The target is the metal-binding domain-containing protein of the mycothiol-dependent maleylpyruvate isomerase type from Chloroflexota. Its site spans helices and loops, where many acidic side chains lie among aromatic and other nonpolar ones.

Target sequence: MNTKQEALPLLRAEFERWNALLASLSEAQLTSPQLDDGWSIKDAVAHLHAWQQRSVARVQAALAGGEPNYPNLPAELDPETEDVDALNAWFHSQTREQPWPEVYGNWRANFAHLLQLSAQVPDELWLGDERYPWMDGYPLLGVLEGTYEHHQEHWEFLQPVLAGFQP

Starting minibinder, 87 residues: MTLKERIKYIKKRIRKKAKNLKKSLKRKIEESEDEEESEELIEEVEEIEEIVFVVDNDDDDDEDEYEEALRQLKALRRKNSTIWSDF

Here is the predicted structure of the unmutated complex.
């Protein structure tokens, strides 16, 4: 991905294929803890949504000219923390009891929101690795690339489990 | 974005993912969970880091360097099923 114009079609295609997959599965399949480390597909989608909320916060900050307001953090964690295990454990603890329709609705709405907000950010603001200090040496385009690759990674993790669903 | 910039950012992502994965694996060892498996995975991650950051091949062109880094990022992803950040 070298530009926003390249990134947005790829993200939209990723969104559409995830929607098609998730809509094709039963709630029993979605909530069965068959992924590595005992996660269900619902848990993976909730996890994707939690990280995607941070993506939206970064794009909102770029539009507003401020700093990201990251949601869903425990009071004792630094918003810029690098302890990924602590963040993942926290996100999981907050979402594991949510029913599938809530998890799915939140993920869908947030992904659509990311695409809409990103279309509003002028093209020149997506490049340059020093434009936003809170991007830690990445260009803002890293938000879209990171969101895309995160969904691709979990898509790959799903494949063995999906193969096991064949009657 | 230039190919050299792409190489820079992909290597930065590899470094961050390797650091996070090793931290998680070391935590499992301290908690006496799957110690032998975790130690083996740490060695595999360190081999990836050696390929990307230590082995200097001045004769590689930028396309070959990018493809190697991308291959190592994908190998690292396969070892990381629960640890992720958005870049």
């Amino acid at each position: 991905m070298n530009t926003k114009q390249e990134a947005l079609p790829l993200l939209r295609a990723e969104f559409e294929r995830w929607n098609a997959l998730l809509a094709s599965l039963s709630e029993a399949q979605l909530t069965s803890p068959q992924l590595d480390d005992g996660w269900s597909i619902k848990d993976a989608v909730a996890h994707l949504h939690a990280w995607q909320q941070r993506s939206v916060a970064r794009v909102q900050a770029a539009l507003a000219g401020g700093e990201p307001n990251y949601p869903n953090l425990p009071a004792e964690l630094d918003p810029e923390t690098e302890d990924v295990d602590a963040l993942n454990a926290w996100f999981h603890s907050q979402t594991r009891e949510q029913p599938w329709p809530e998890v799915y609705g939140n993920w869908r709405a947030n992904f659509a929101h990311l695409l809409q907000l990103s279309a509003q950010v002028p093209d020149e603001l997506w490049l340059g690795d020093e434009r936003y200090p809170w991007m830690d040496g990445y260009p803002l385009l890293g938000v879209l690339e990171g969101t895309y690759e995160h969904h691709q990674e979990h898509w790959e993790f799903l494949q063995p489990v999906l193969a096991g669903f064949q009657p | 974005m230039t190919l050299k910039e792409r190489i820079k950012y992909i290597k930065k992502r590899i470094r961050k993912k390797a650091k996070n994965l090793k931290k998680s694996l070391k935590r499992k060892i301290e908690e006496s969970e799957d110690e032998e498996e975790s130690e083996e995975l740490i060695e595999e991650v360190e081999e990836i880091e050696e390929i990307v950051f230590v082995v200097d091949n001045d004769d590689d062109d930028d396309e070959d360097e990018y493809e190697e880094a991308l291959r190592q990022l994908k190998a690292l992803r396969r070892k990381n099923s629960t640890i992720w950040s958005d870049f």

The binder meets this site with its lysine- and arginine-rich helix 1, part of helix 3 and a C-terminal loop. Every structure and effect described here comes from computation, not measurement. Each trial mutates the working design, the best binder so far.

The first trial is N80→F. Were the binder to adopt it, predicted binding would stay about the same. Neither asparagine nor phenylalanine at this helix 3 position makes steady contact with the target, so the added ring has no evident partner. Nearby, binder R78 gains contact with target F157, to no clear benefit. The mutation is not kept.

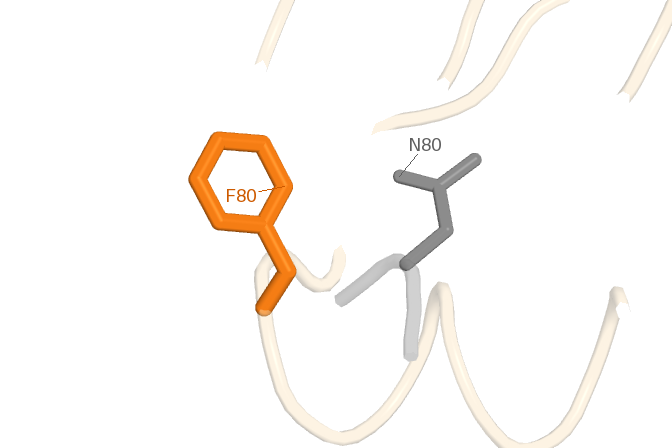
N80→F, with the old binder overlaid on the new pose, the old side chain gray and the new orange; target residues, blue in close-ups, are too distant to appear here. Throughout, dashed lines are the polar contacts of just the one model drawn; the text follows the consensus of the predictions, so the two can differ.

As long as R6→L is included, the binder is predicted to fall far short of the working design. In helix 1, R6 forms a salt bridge with target E145 and a hydrogen bond to the backbone of target M1. A leucine side chain can make neither, which may explain why the variant cannot be placed reliably on the target. R6 stays.

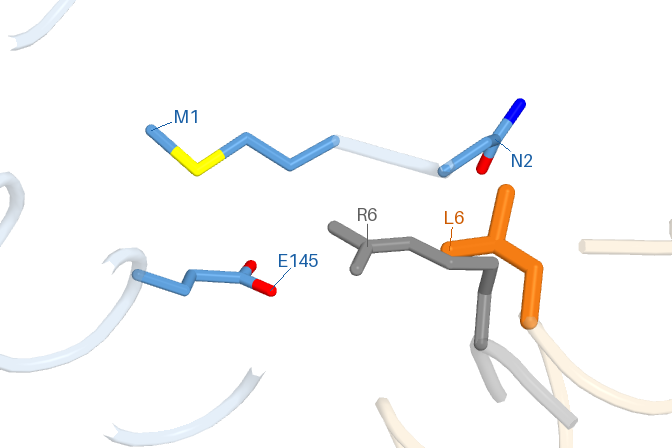
R6→L, with target M1, N2 and E145.

Here is what Y9→A and K19→H together do: they sharply lower predicted affinity. Both lie in helix 1, where Y9 rests against target D129, Y138 and P139, and K19 pairs with target E82. Alanine removes the ring, while histidine is shorter than lysine and usually uncharged. No dependable binding arrangement emerges, and either change could be responsible. Both are discarded.

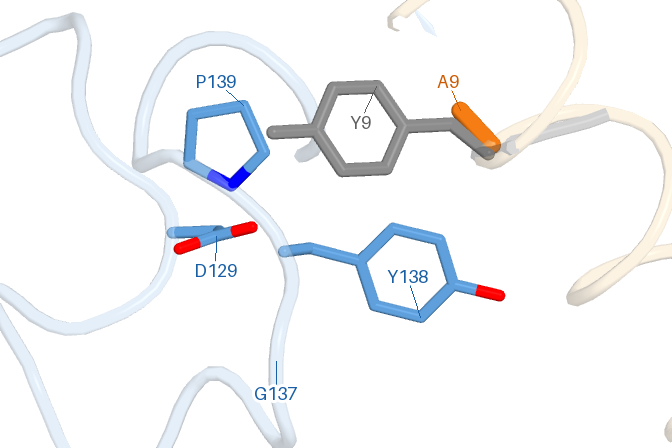
Y9→A, overlaid on the earlier pose, with target D129, G137, Y138 and P139.

As a result of S81→K, predicted affinity is lost. This loop serine only grazes target D36, H154 and F157, and lysine finds no lasting partner. Binder I83 gains backbone hydrogen bonds to target H47 and N88, while binder T82 loses its bond to target D37. The longer side chain may rearrange the loop unfavorably, and S81 is retained.

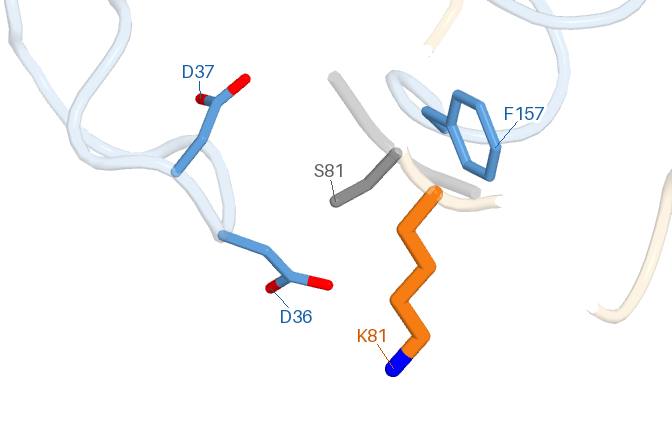
S81→K, with target D36, D37 and F157.

Were the binder to take on Y9→F, the expected result would be weaker binding. The ring still touches target D129 and P139 but no longer Y138, and contacts shift in the binder's C-terminal loop too. Since only a hydroxyl is removed, that group probably helps seat the ring on this partly polar surface. Tyrosine stays.

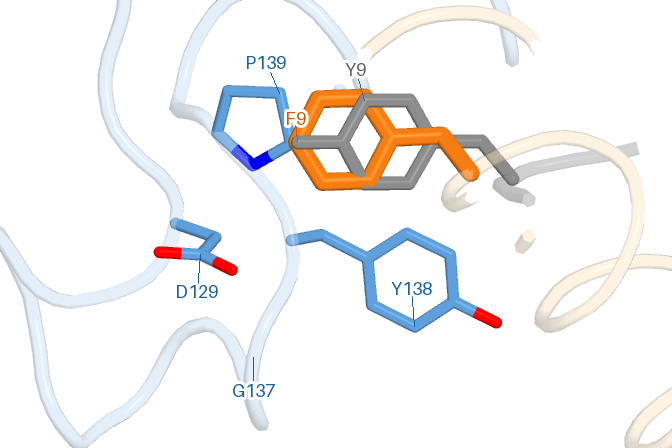
Y9→F, with target D129, G137, Y138 and P139.

With K12→R and T82→P included, the binder is expected to underperform the working design badly. K12 in helix 1 hydrogen-bonds to the backbone of target D136 and lies against G137 and Y138; T82 in the loop bonds to target D37 and N88. Arginine keeps the charge but enlarges the tip, and proline removes a hydroxyl and constrains the backbone. The modelled complex is too uncertain to show which matters, and neither is kept.

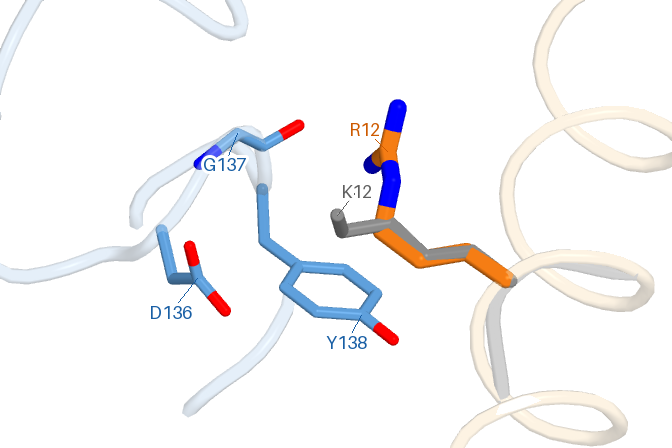
K12→R, overlaid on the earlier pose, with target D136, G137 and Y138.

The pair K12→F and W84→S has this effect: it lowers predicted affinity. F12 touches target D136 and Y138 but cannot donate lysine's hydrogen bond. In the loop, S84 trades tryptophan's packing against target H150 and E153 for hydrogen bonds to those residues and to H47, N88 and H154. Binder R6 also loses its salt bridge to target E145. The new bonds apparently do not repay the losses, and the pair is dropped.

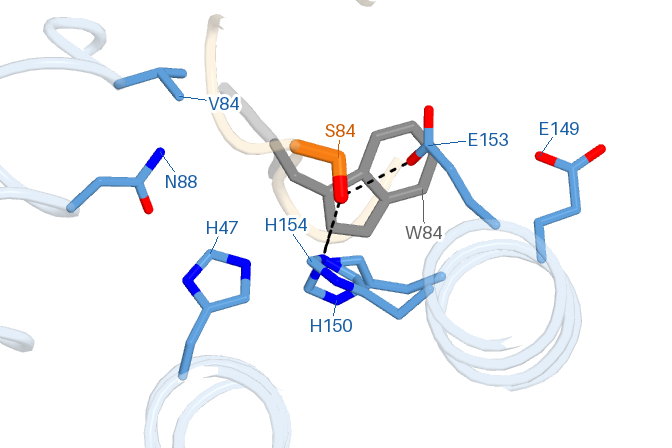
W84→S, with target residues including H47, N88, H150, E153 and H154.

As a result of K23→V, predicted affinity is gained. This helix 1 position exchanges a salt bridge with target D83 for packing against the same residue. Exposed salt bridges often contribute little because water competes for both charges, so a compact side chain may serve better. Binder R78 also gains a salt bridge to target D36 and contact with F157, which may contribute. V23 enters the working design, whose other contacts shift somewhat.

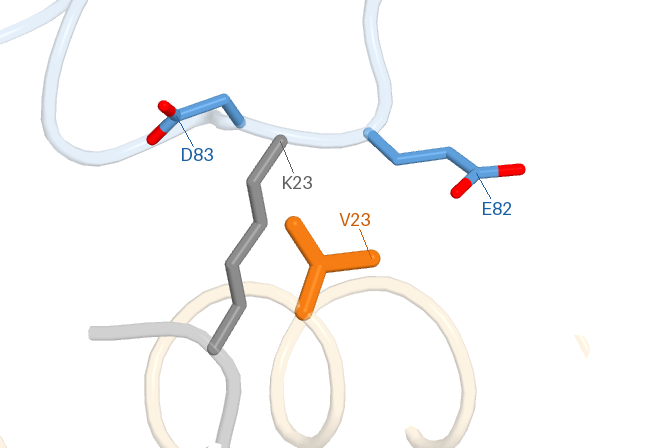
K23→V, with target E82 and D83.

Were this new working design to acquire R13→K and T82→P, predicted binding would weaken. In helix 1, K13 keeps arginine's salt bridge to target E149 and adds one to E145, while P82 only brushes target F157, against which threonine packed. Elsewhere, binder K16 leaves target Y138, and binder K74 loses its pairing with target E149. These mixed changes offer no simple explanation, and neither mutation is kept.

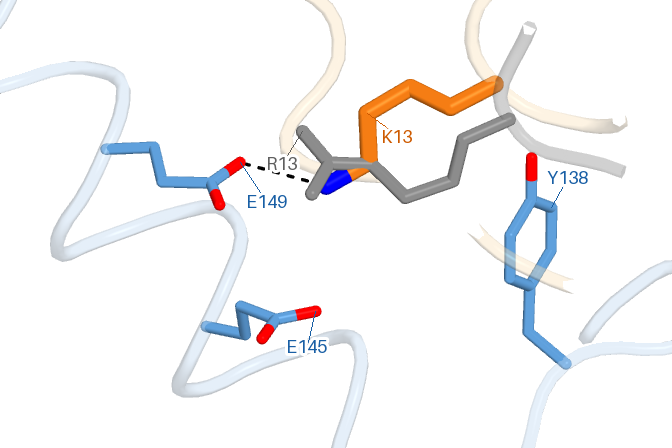
R13→K, with target Y138, E145 and E149.

As long as it carries K16→R and R78→L, the binder is predicted to trail the working design. Position 16 in helix 1 swaps packing against target Y138 for a salt bridge to D136. In helix 3, leucine loses arginine's salt bridge to target D36 and scarcely reaches F157. Arginine's length and charge may both be useful at 78, although the two effects cannot be separated. Both mutations are set aside.

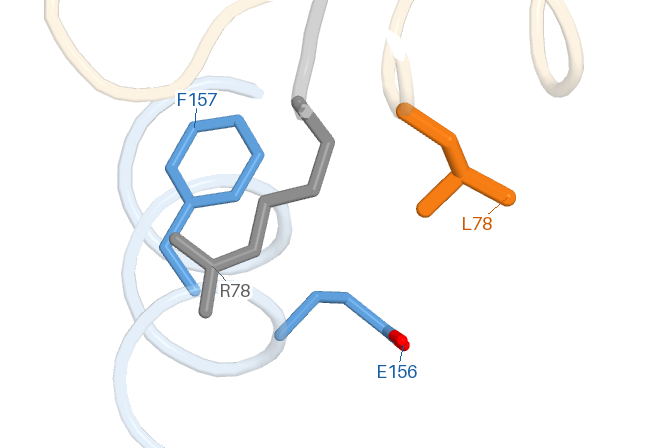
R78→L, with the old binder overlaid on the new pose, beside target E156 and F157.

Here is what R6→Y does to the binder: it greatly reduces predicted affinity. Tyrosine merely skims target M1 and N2, reproducing neither arginine's backbone hydrogen bond nor its salt bridge to target E145. Taken with the leucine result, this suggests that bulk cannot substitute for a long, positively charged hydrogen-bond donor. R6 again stays.

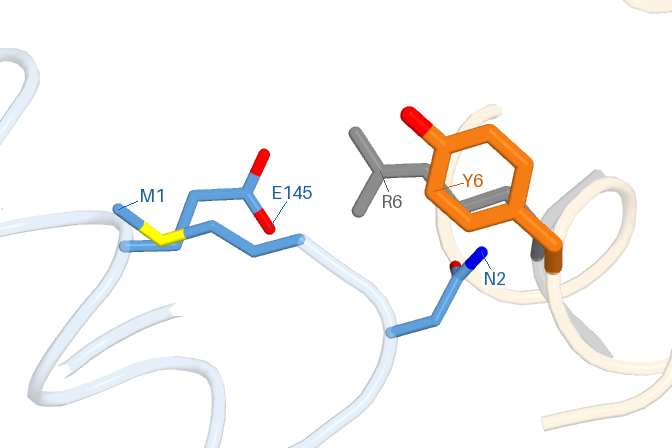
R6→Y, with target M1, N2 and E145.

As a result of R6→A and R27→Q, much predicted affinity is lost. Alanine gives up the bonds to target M1 and E145, while glutamine, farther along helix 1, replaces a salt bridge to target D83 with a hydrogen bond. Binder Y9, N20 and V23 also lose packing contacts. The earlier single mutations make the loss of R6 the likelier cause. Neither change is adopted.

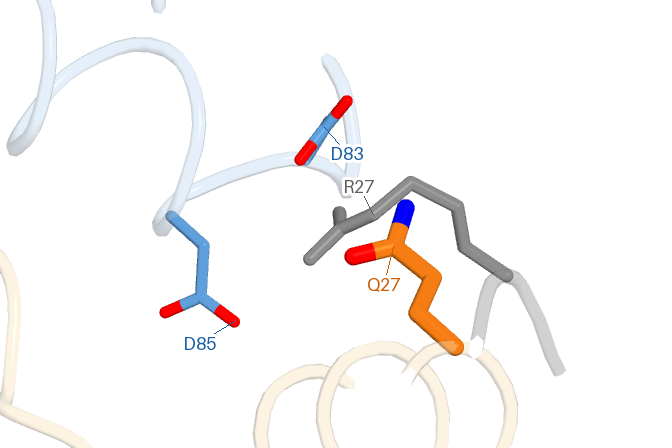
R27→Q, with target D83 and D85.

Were R6→T and I83→Y introduced, the computed result would be a loss of binding. T6 hydrogen-bonds to target N2 in place of arginine's links to M1 and E145, and binder Y9 also loses the hydrogen bond it now makes to target E145. In the loop, Y83 keeps contact with target W39 and reaches H154 and F157, but leaves N88. The drop is smaller than with the other R6 replacements, perhaps because one of the new residues partly compensates. The pair is rejected.

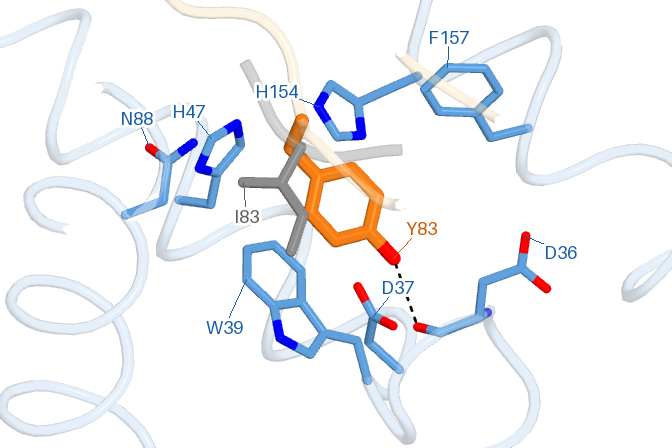
I83→Y, with target residues including W39, N88, H154 and F157.

With T82→P alone, the binder is expected to track the working design closely. Proline rests against target D37 where threonine touched F157, so the loop seems to accommodate it. This points to R13→K as the liability in that earlier pair. It also casts suspicion on K12→R, less firmly because that trial preceded V23. Threonine is retained.

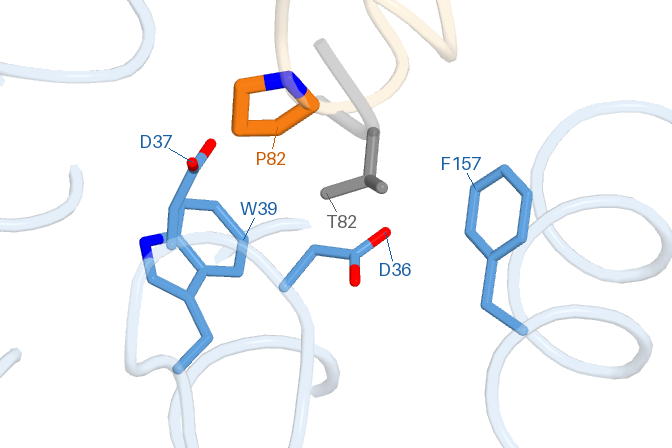
T82→P, with target D36, D37, W39 and F157.

Here is what K17→R and R27→S do together: they raise predicted affinity. Both sit in helix 1. Position 17 has no steady target partner before or after, and serine gives up R27's salt bridge to target D83 without replacing it. Binder K16 also loses contact with target Y138. The contacts do not explain the gain, and neither mutation can be credited alone. Both are carried forward.

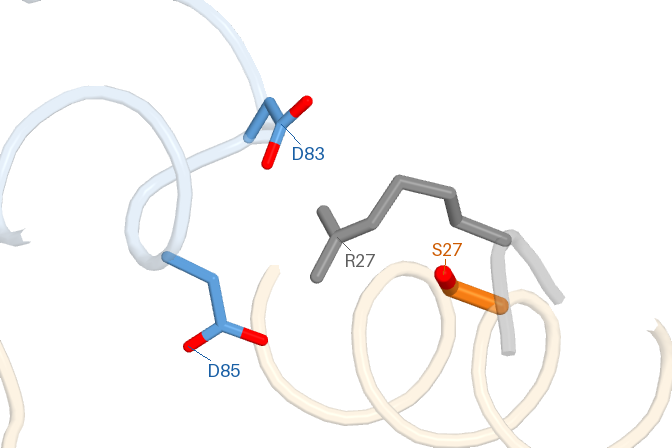
R27→S, with target D83 and D85.

The best design overall combines K17→R, K23→V and R27→S. Its interface is modelled with confidence, and it is predicted to bind better than the starting binder.

Final sequence: MTLKERIKYIKKRIRKRAKNLKVSLKSKIEESEDEEESEELIEEVEEIEEIVFVVDNDDDDDEDEYEEALRQLKALRRKNSTIWSDF

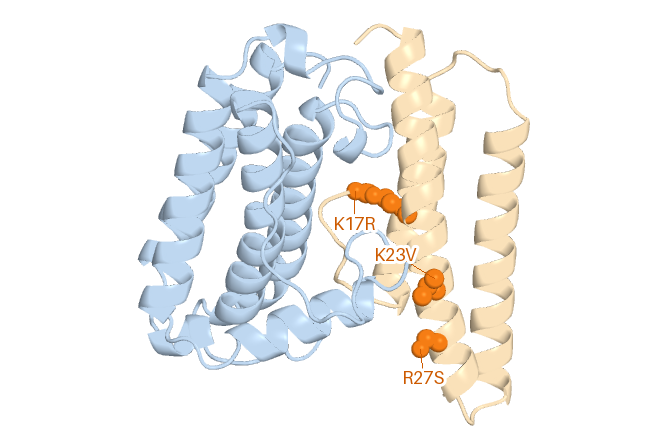
The final complex, with the target pale blue, the binder pale orange, and the side chains from K17→R, K23→V and R27→S as orange spheres.

The predictions favor a binder whose helix 1 brings well-placed positive charges to this acidic site. The clearest requirement is arginine at 6, linking target E145 to the backbone of target M1. Tyrosine is preferred at 9, where its ring meets target Y138 and P139 and its hydroxyl can bond to E145. Paired mutations give more tentative support to lysine at 12, facing the backbone of target D136, and arginine at 13, facing target E145 and E149.

At the binder's other end, R77 pairs with target E153, R78 lies against target F157, and I83 and F87 supply nonpolar packing, though none of these was tested alone. Near target D83, salt bridges appear dispensable: the predictions favor compact valine at 23, and serine at 27 when accompanied by arginine at 17. They disfavor uncharged replacements for R6, removal of the Y9 hydroxyl, and lysine at 81, where extra positive charge finds no partner.